Student: A phenylalanine sits in a loop at this site, near a serine and an arginine on a helix. The target is an anti-sigma factor antagonist from Pseudobutyrivibrio, and the binder is a nanobody, numbered sequentially along its chain.

Target sequence: MTINEKIESDKIVLEVEGKIDSMTTPQLQDAILLSLQKMKNLEVDFAGVSYISSAGLRALLMGVKTAQSKQGSMVLLNVAEPVQEIFKMTGFSDIFVIK

Starting binder: QVQLVESGGGLVQAGDSLRLSCAASGRTSDDYADGWFRQALGKEREFVAVINELVDRTYYTDSVKGRFTISRDNAKNTVYLQMNSLKPEDTAVYYCARGDMLRLLRRMSPSGVDYWGQGTQVTVSS

The two are predicted to dock like this:
Amino acid sequence: MTINEKIESDKIVLEVEGKIDSMTTPQLQDAILLSLQKMKNLEVDFAGVSYISSAGLRALLMGVKTAQSKQGSMVLLNVAEPVQEIFKMTGFSDIFVIK
Amino acid sequence: QVQLVESGGGLVQAGDSLRLSCAASGRTSDDYADGWFRQALGKEREFVAVINELVDRTYYTDSVKGRFTISRDNAKNTVYLQMNSLKPEDTAVYYCARGDMLRLLRRMSPSGVDYWGQGTQVTVSS
Repeated sequence: MTINEKIESDKIVLEVEGKIDSMTTPQLQDAILLSLQKMKNLEVDFAGVSYISSAGLRALLMGVKTAQSKQGSMVLLNVAEPVQEIFKMTGFSDIFVIK
Repeated sequence: QVQLVESGGGLVQAGDSLRLSCAASGRTSDDYADGWFRQALGKEREFVAVINELVDRTYYTDSVKGRFTISRDNAKNTVYLQMNSLKPEDTAVYYCARGDMLRLLRRMSPSGVDYWGQGTQVTVSS
């Protein structure tokens, strides 16, 4: 799994490519938390993401809560239909802001 | 290793209420979902309720909606099933269950469960 960071004036964009599973989730979680230490607004680009596990969902939830605690935001971009169905099935679609 | 222990079963009359408890021991990640299944005599084990506590989301089989409520006390590591307006059809052995969140929520079946309790009998007489 690869993560490319782009720093903008008021937000960070993380471009994620690969599967988000139990082996790769620690890398994603660290990138999210480090980004939120730098800025309060985060976008996570899912264009390269085909799968997310239960561990990945928890990592994203922790990111949302961390951003909210800083009065910022976390937005998911370019989420493919199979991943959106996982969010819906598990009840996370009401939590995540998807654009 | 997770161990699940049910309590609170018994014999009650139709229309009564009963509260089942499931105490969990052992260390688990927050990636699990907890639920209840039941098995009536001569039938297969069936889904009753599940809770995804991470997002405060609950799911019920149709026959118990509005009568049963699943809840969790994280401080006690305990899951509850409040059963109101009990009917003779609710008579079964009730099993506490824990499984991977995605697998259990996707399947809502015994195949999605990683850990079972020993079961507690609920008998509802007319």

How should I read the results?

Tutor: All structures and outcomes here are computed, not measured.

Student: In CDR3, binder Leu102 rests against target Ser53, Ser54 and Leu57, and its backbone hydrogen-bonds to Ser54. What does leucine 102 to histidine do?

Tutor: The calculation strongly disfavors it, and no reliable binding pose emerges. A rigid, polar ring may fit this spot poorly.

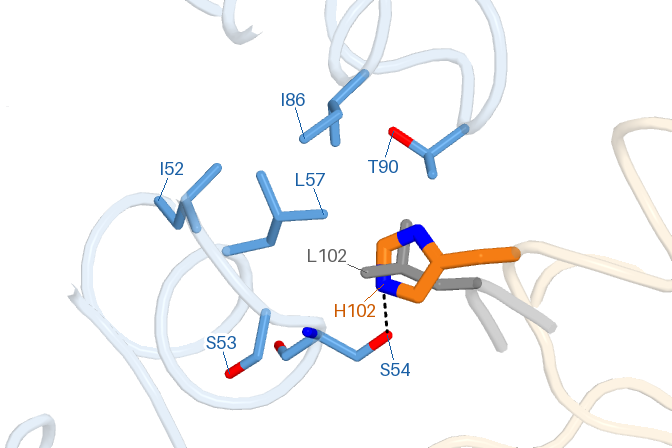
Leucine 102 (gray) to histidine (orange), with target residues in blue, including Ser53, Ser54 and Leu57. Only one of the repeated predictions is pictured each time, with dashes for its possible hydrogen bonds; the text follows the consensus of the predictions, so the two can differ.

Student: In CDR2, binder Arg57 touches target Gly91 and forms a salt bridge with Asp94. What about arginine 57 to leucine?

Tutor: That is disfavored, and the binder's placement becomes uncertain. Leucine cannot pair with the aspartate's charge, which is the likely cost.

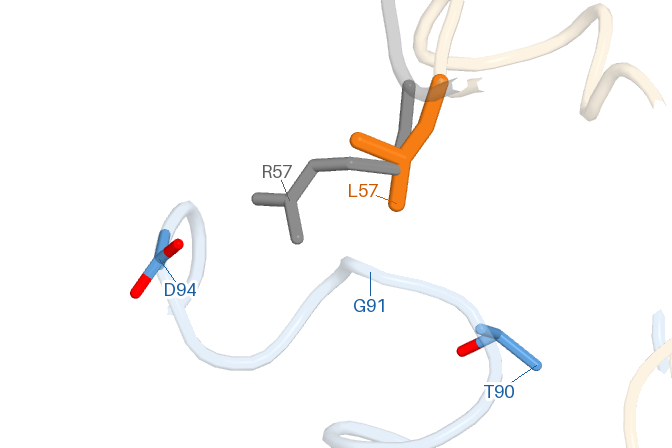
Arginine 57 to leucine, beside target Thr90, Gly91 and Asp94.

Student: And methionine 101 to asparagine? This CDR3 methionine lies against target Ser54, Leu57 and Phe92.

Tutor: The variant is strongly disfavored, with no dependable pose. A short, polar amide probably cannot cover the greasy leucine and phenylalanine.

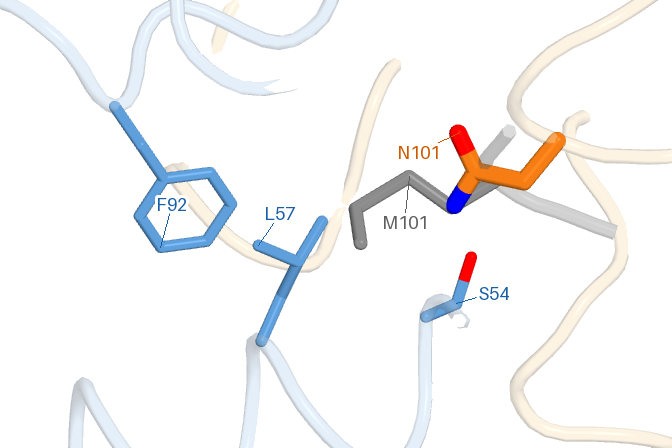
Methionine 101 to asparagine, with target Ser54, Leu57 and Phe92.

Student: Facing the same residues, how does methionine 101 to aspartate fare?

Tutor: It too is strongly disfavored and cannot be placed reliably. Burying a charge against hydrophobic side chains is probably expensive.

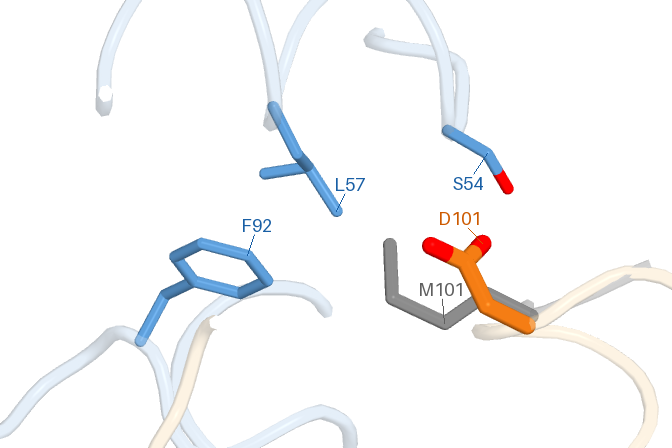
Methionine 101 to aspartate, laid onto the earlier pose, with target Ser54, Leu57 and Phe92.

Student: Binder Leu54, in CDR2, contacts target Arg58, Leu61 and Phe92. What comes of leucine 54 to valine?

Tutor: The calculation disfavors it. Valine keeps only the Phe92 contact, presumably because it is too short to reach the others.

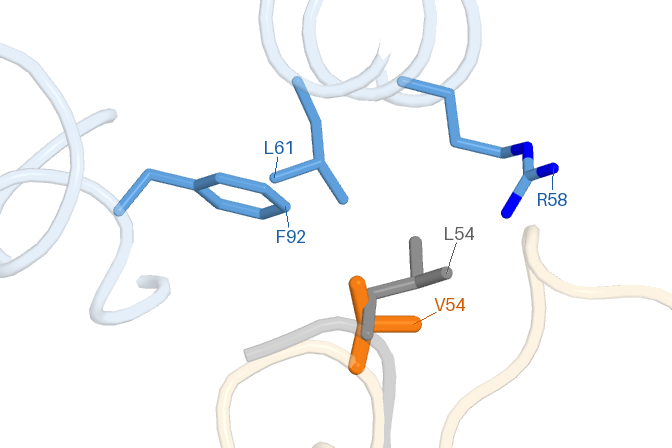
Leucine 54 to valine, near target Arg58, Leu61 and Phe92.

Student: Suppose aspartate 31 to phenylalanine accompanies methionine 101 to tyrosine. The CDR1 aspartate touches target Ser54 and pairs with Arg58, while the methionine meets Ser54, Leu57 and Phe92.

Tutor: Together they are disfavored, leaving the pose in doubt. Losing the salt bridge or adding bulky rings could be responsible, but the two mutations cannot be judged separately.

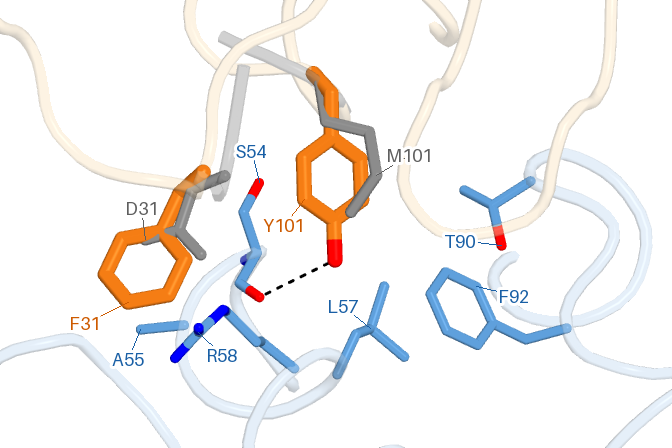
Aspartate 31 to phenylalanine and methionine 101 to tyrosine, with target Ser54, Leu57, Arg58 and Phe92.

Student: Binder Met108, in CDR3, has no lasting contact with the target. What about methionine 108 to arginine?

Tutor: This is favored over the start and becomes the best design so far. The arginine hydrogen-bonds to the backbone of target Met89, while binder Tyr59 moves its hydrogen bond from that backbone to target Gly91's. A long hydrogen-bond donor seems to add an anchor that methionine cannot offer.

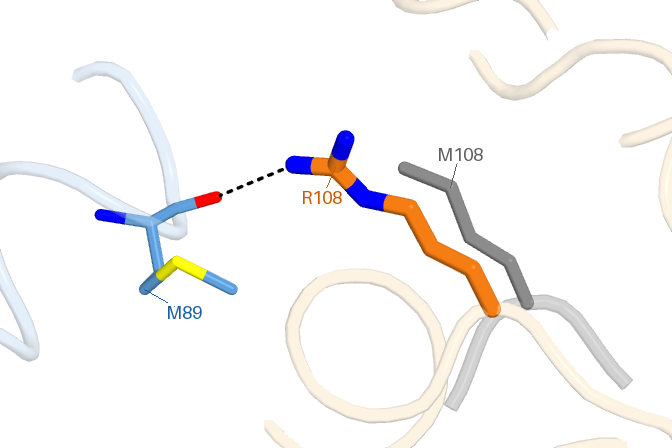
Methionine 108 to arginine, beside target Met89.

Student: Keeping Arg108, what does tyrosine 59 to phenylalanine do? That is the CDR2 residue now bonded to target Gly91.

Tutor: The calculation favors it, so the best design so far carries both mutations. The ring settles against target Thr90 and Gly91. Apparently the hydroxyl is dispensable here, and removing it may let the ring sit more snugly.

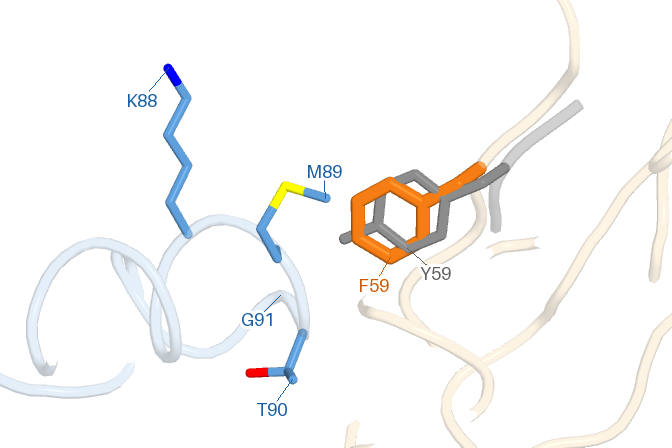
Tyrosine 59 to phenylalanine, near target Met89, Thr90 and Gly91.

Student: On that design, how about serine 111 to aspartate, at a CDR3 position without a stable target contact?

Tutor: The calculation is essentially indifferent, and serine stays. Aspartate makes no lasting contact either, so its charge probably finds no partner on the target.

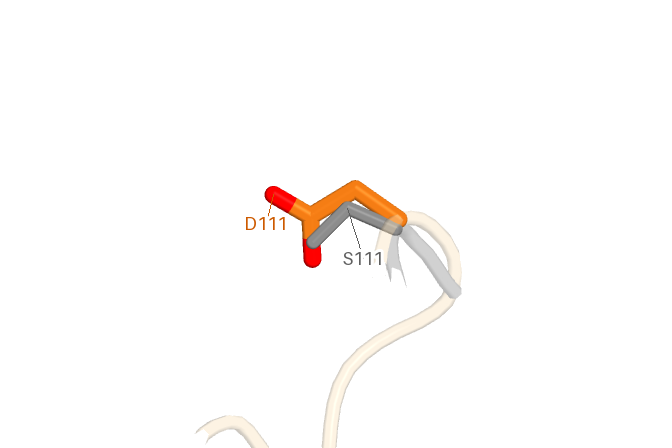
Serine 111 to aspartate, with no target residue close enough to draw.

Student: What if methionine 101 to aspartate is made with Arg108 and Phe59 present? The methionine still touches target Ser54, Leu57 and Phe92.

Tutor: It is strongly disfavored. The pose shifts, and the aspartate contacts target Ser53 and hydrogen-bonds to Ser54, leaving Leu57 and Phe92. Binder Asp31 and Asn52 gain bonds to target serines but lose their respective links to Arg58 and Thr90. The new hydrogen bonds seem a poor trade for hydrophobic packing and those anchors.

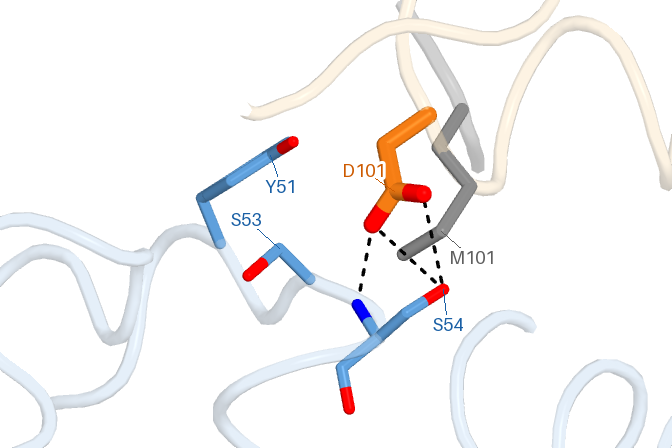
Methionine 101 to aspartate, with the old binder laid onto the new pose, near target Tyr51, Ser53 and Ser54.

Student: Binder Gly112, in CDR3, does not consistently touch the target. What follows from glycine 112 to leucine?

Tutor: The variant is disfavored. Leucine gains no steady contact, while binder Asp100 loses its hydrogen bond to target Ser54, and binder Met101 loses target Leu57. Glycine may permit a loop shape that positions them.

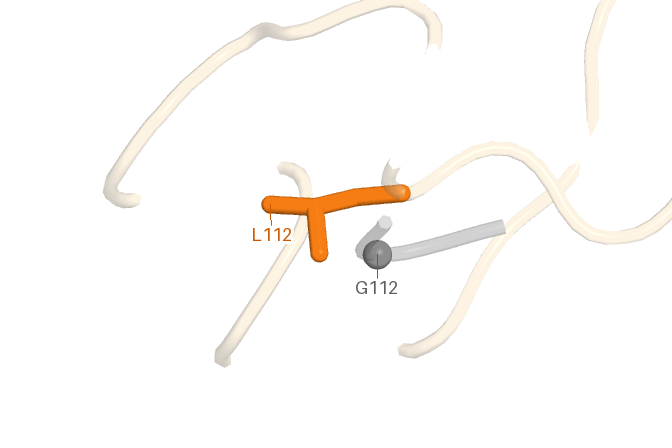
Glycine 112 to leucine, with no target residue near enough to show.

Student: And asparagine 52 to methionine? This CDR2 asparagine hydrogen-bonds to the backbone of target Thr90.

Tutor: The calculation heavily disfavors it. Methionine touches Thr90 without that bond. Binder Arg57 gains a bond to target Gly91's backbone, but binder Phe59 loses Gly91, and binder Met101 loses target Leu57 and Phe92. The small amide probably keeps neighboring contacts aligned.

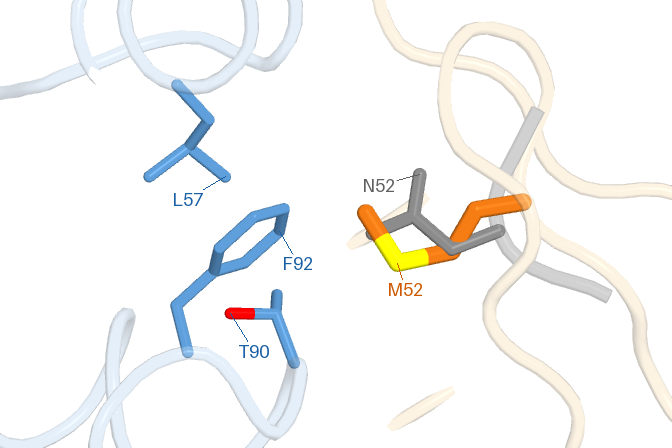
Asparagine 52 to methionine, with the old binder laid onto the new pose, near target Leu57, Thr90 and Phe92.

Student: Consider serine 29 to aspartate with leucine 102 to glutamine. The CDR1 serine has no regular target contact. The leucine now touches target Tyr51, Ser53 and Ser54, with its backbone bonded to Ser54.

Tutor: The pair is favored, and both join the best design so far. Binder Asp29 has no regular contact either. The glutamine keeps the backbone bond, lies against target Ser54 and Ile86, and adds hydrogen bonds to Tyr51 and the backbone of Ile52. Its flexible amide may reach partners that histidine's ring cannot, though neither mutation is tested alone.

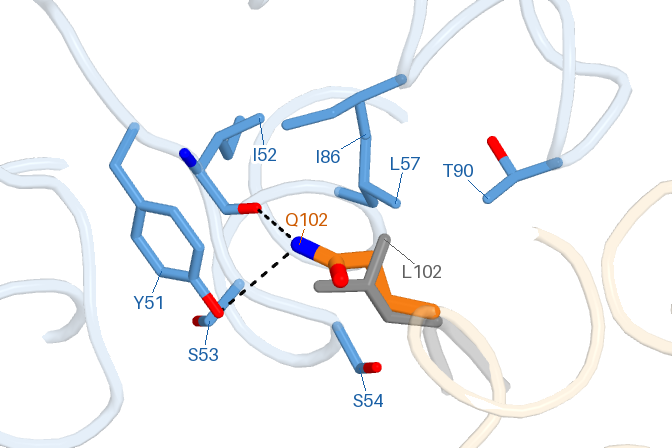
Leucine 102 to glutamine, with target Tyr51, Ile52, Ser54 and Ile86.

Student: From there, what about leucine 54 to valine plus valine 55 to proline? In this design the leucine touches target Arg58, and its CDR2 neighbor covers Leu61, Phe92 and Ile95.

Tutor: That variant is strongly disfavored. The new valine only grazes target Leu61 and Lys65, and proline retains Phe92 and Ile95. Binder Arg57 gains a bond to target Gly91's backbone and binder Gln102 reaches target Leu57, but binder Asn52 and Phe59 lose their respective links to target Thr90 and Gly91. Shorter reach and proline's constrained backbone could both contribute.

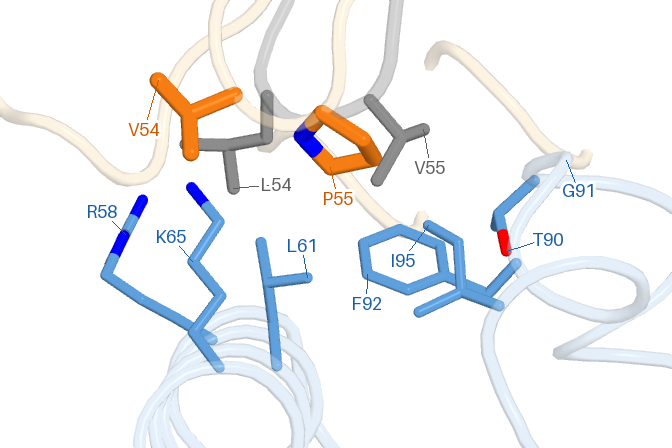
Leucine 54 to valine and valine 55 to proline, with target Arg58, Leu61, Lys65, Phe92 and Ile95.

Student: Binder Arg103, in CDR3, lacks a persistent target contact. How does arginine 103 to tyrosine fare?

Tutor: It is neither favored nor disfavored, so arginine remains. The tyrosine just brushes target Tyr51, probably too lightly to matter.

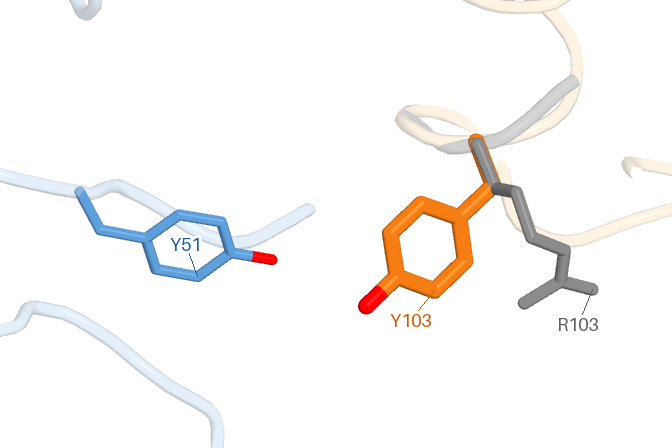
Arginine 103 to tyrosine, beside target Tyr51.

Student: And glycine 99 to isoleucine together with arginine 103 to tyrosine? Neither original CDR3 residue steadily contacts the target.

Tutor: The calculation strongly disfavors this pair and yields no trustworthy pose. Since the tyrosine alone changes little, isoleucine is the likely cause. Contacts do not explain it, but a branched side chain may distort the loop.

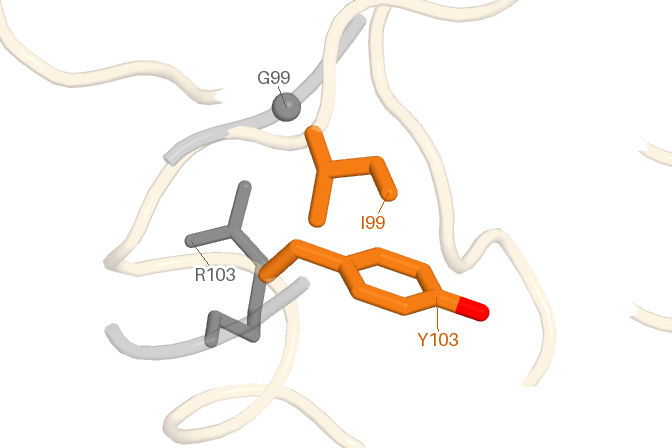
Glycine 99 to isoleucine and arginine 103 to tyrosine, laid onto the earlier pose, with no target residue close enough to draw.

Student: Which design is best overall?

Tutor: The one combining methionine 108 to arginine, tyrosine 59 to phenylalanine, serine 29 to aspartate and leucine 102 to glutamine. It is strongly favored over the start, and its interface is predicted with confidence.

Final binder: QVQLVESGGGLVQAGDSLRLSCAASGRTDDDYADGWFRQALGKEREFVAVINELVDRTFYTDSVKGRFTISRDNAKNTVYLQMNSLKPEDTAVYYCARGDMQRLLRRRSPSGVDYWGQGTQVTVSS

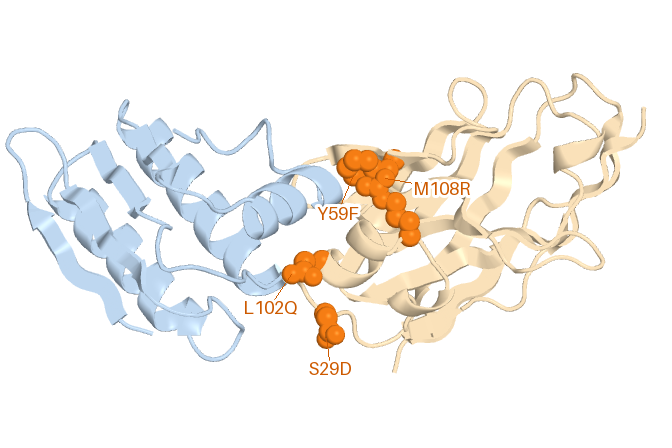
The final complex, with the target pale blue, the binder pale orange and side chains that differ from the start as orange spheres.

Student: What does this target want from a binder?

Tutor: The predictions favor hydrophobic cover for target Leu57, Leu61, Phe92 and Ile95, supplied by binder Met101 and Val55. They also prefer leucine's reach at binder position 54 and a plain aromatic ring at 59, against target Thr90 and Gly91.

Around that patch, they favor polar side chains with definite partners. Binder Asp31 and Arg57 pair with target Arg58 and Asp94, respectively. Binder Asn52 and Arg108 bond to the target backbone at Thr90 and Met89. Binder Asp100 and Gln102 hold target Ser54, with the glutamine also reaching Tyr51 and Ile52.

On the binder, they argue against short polar or charged residues at 101, histidine at 102, hydrophobic replacements for Asn52 or Arg57, valine at 54 with or without proline at 55, and bulky side chains in place of Gly112 or, probably, Gly99.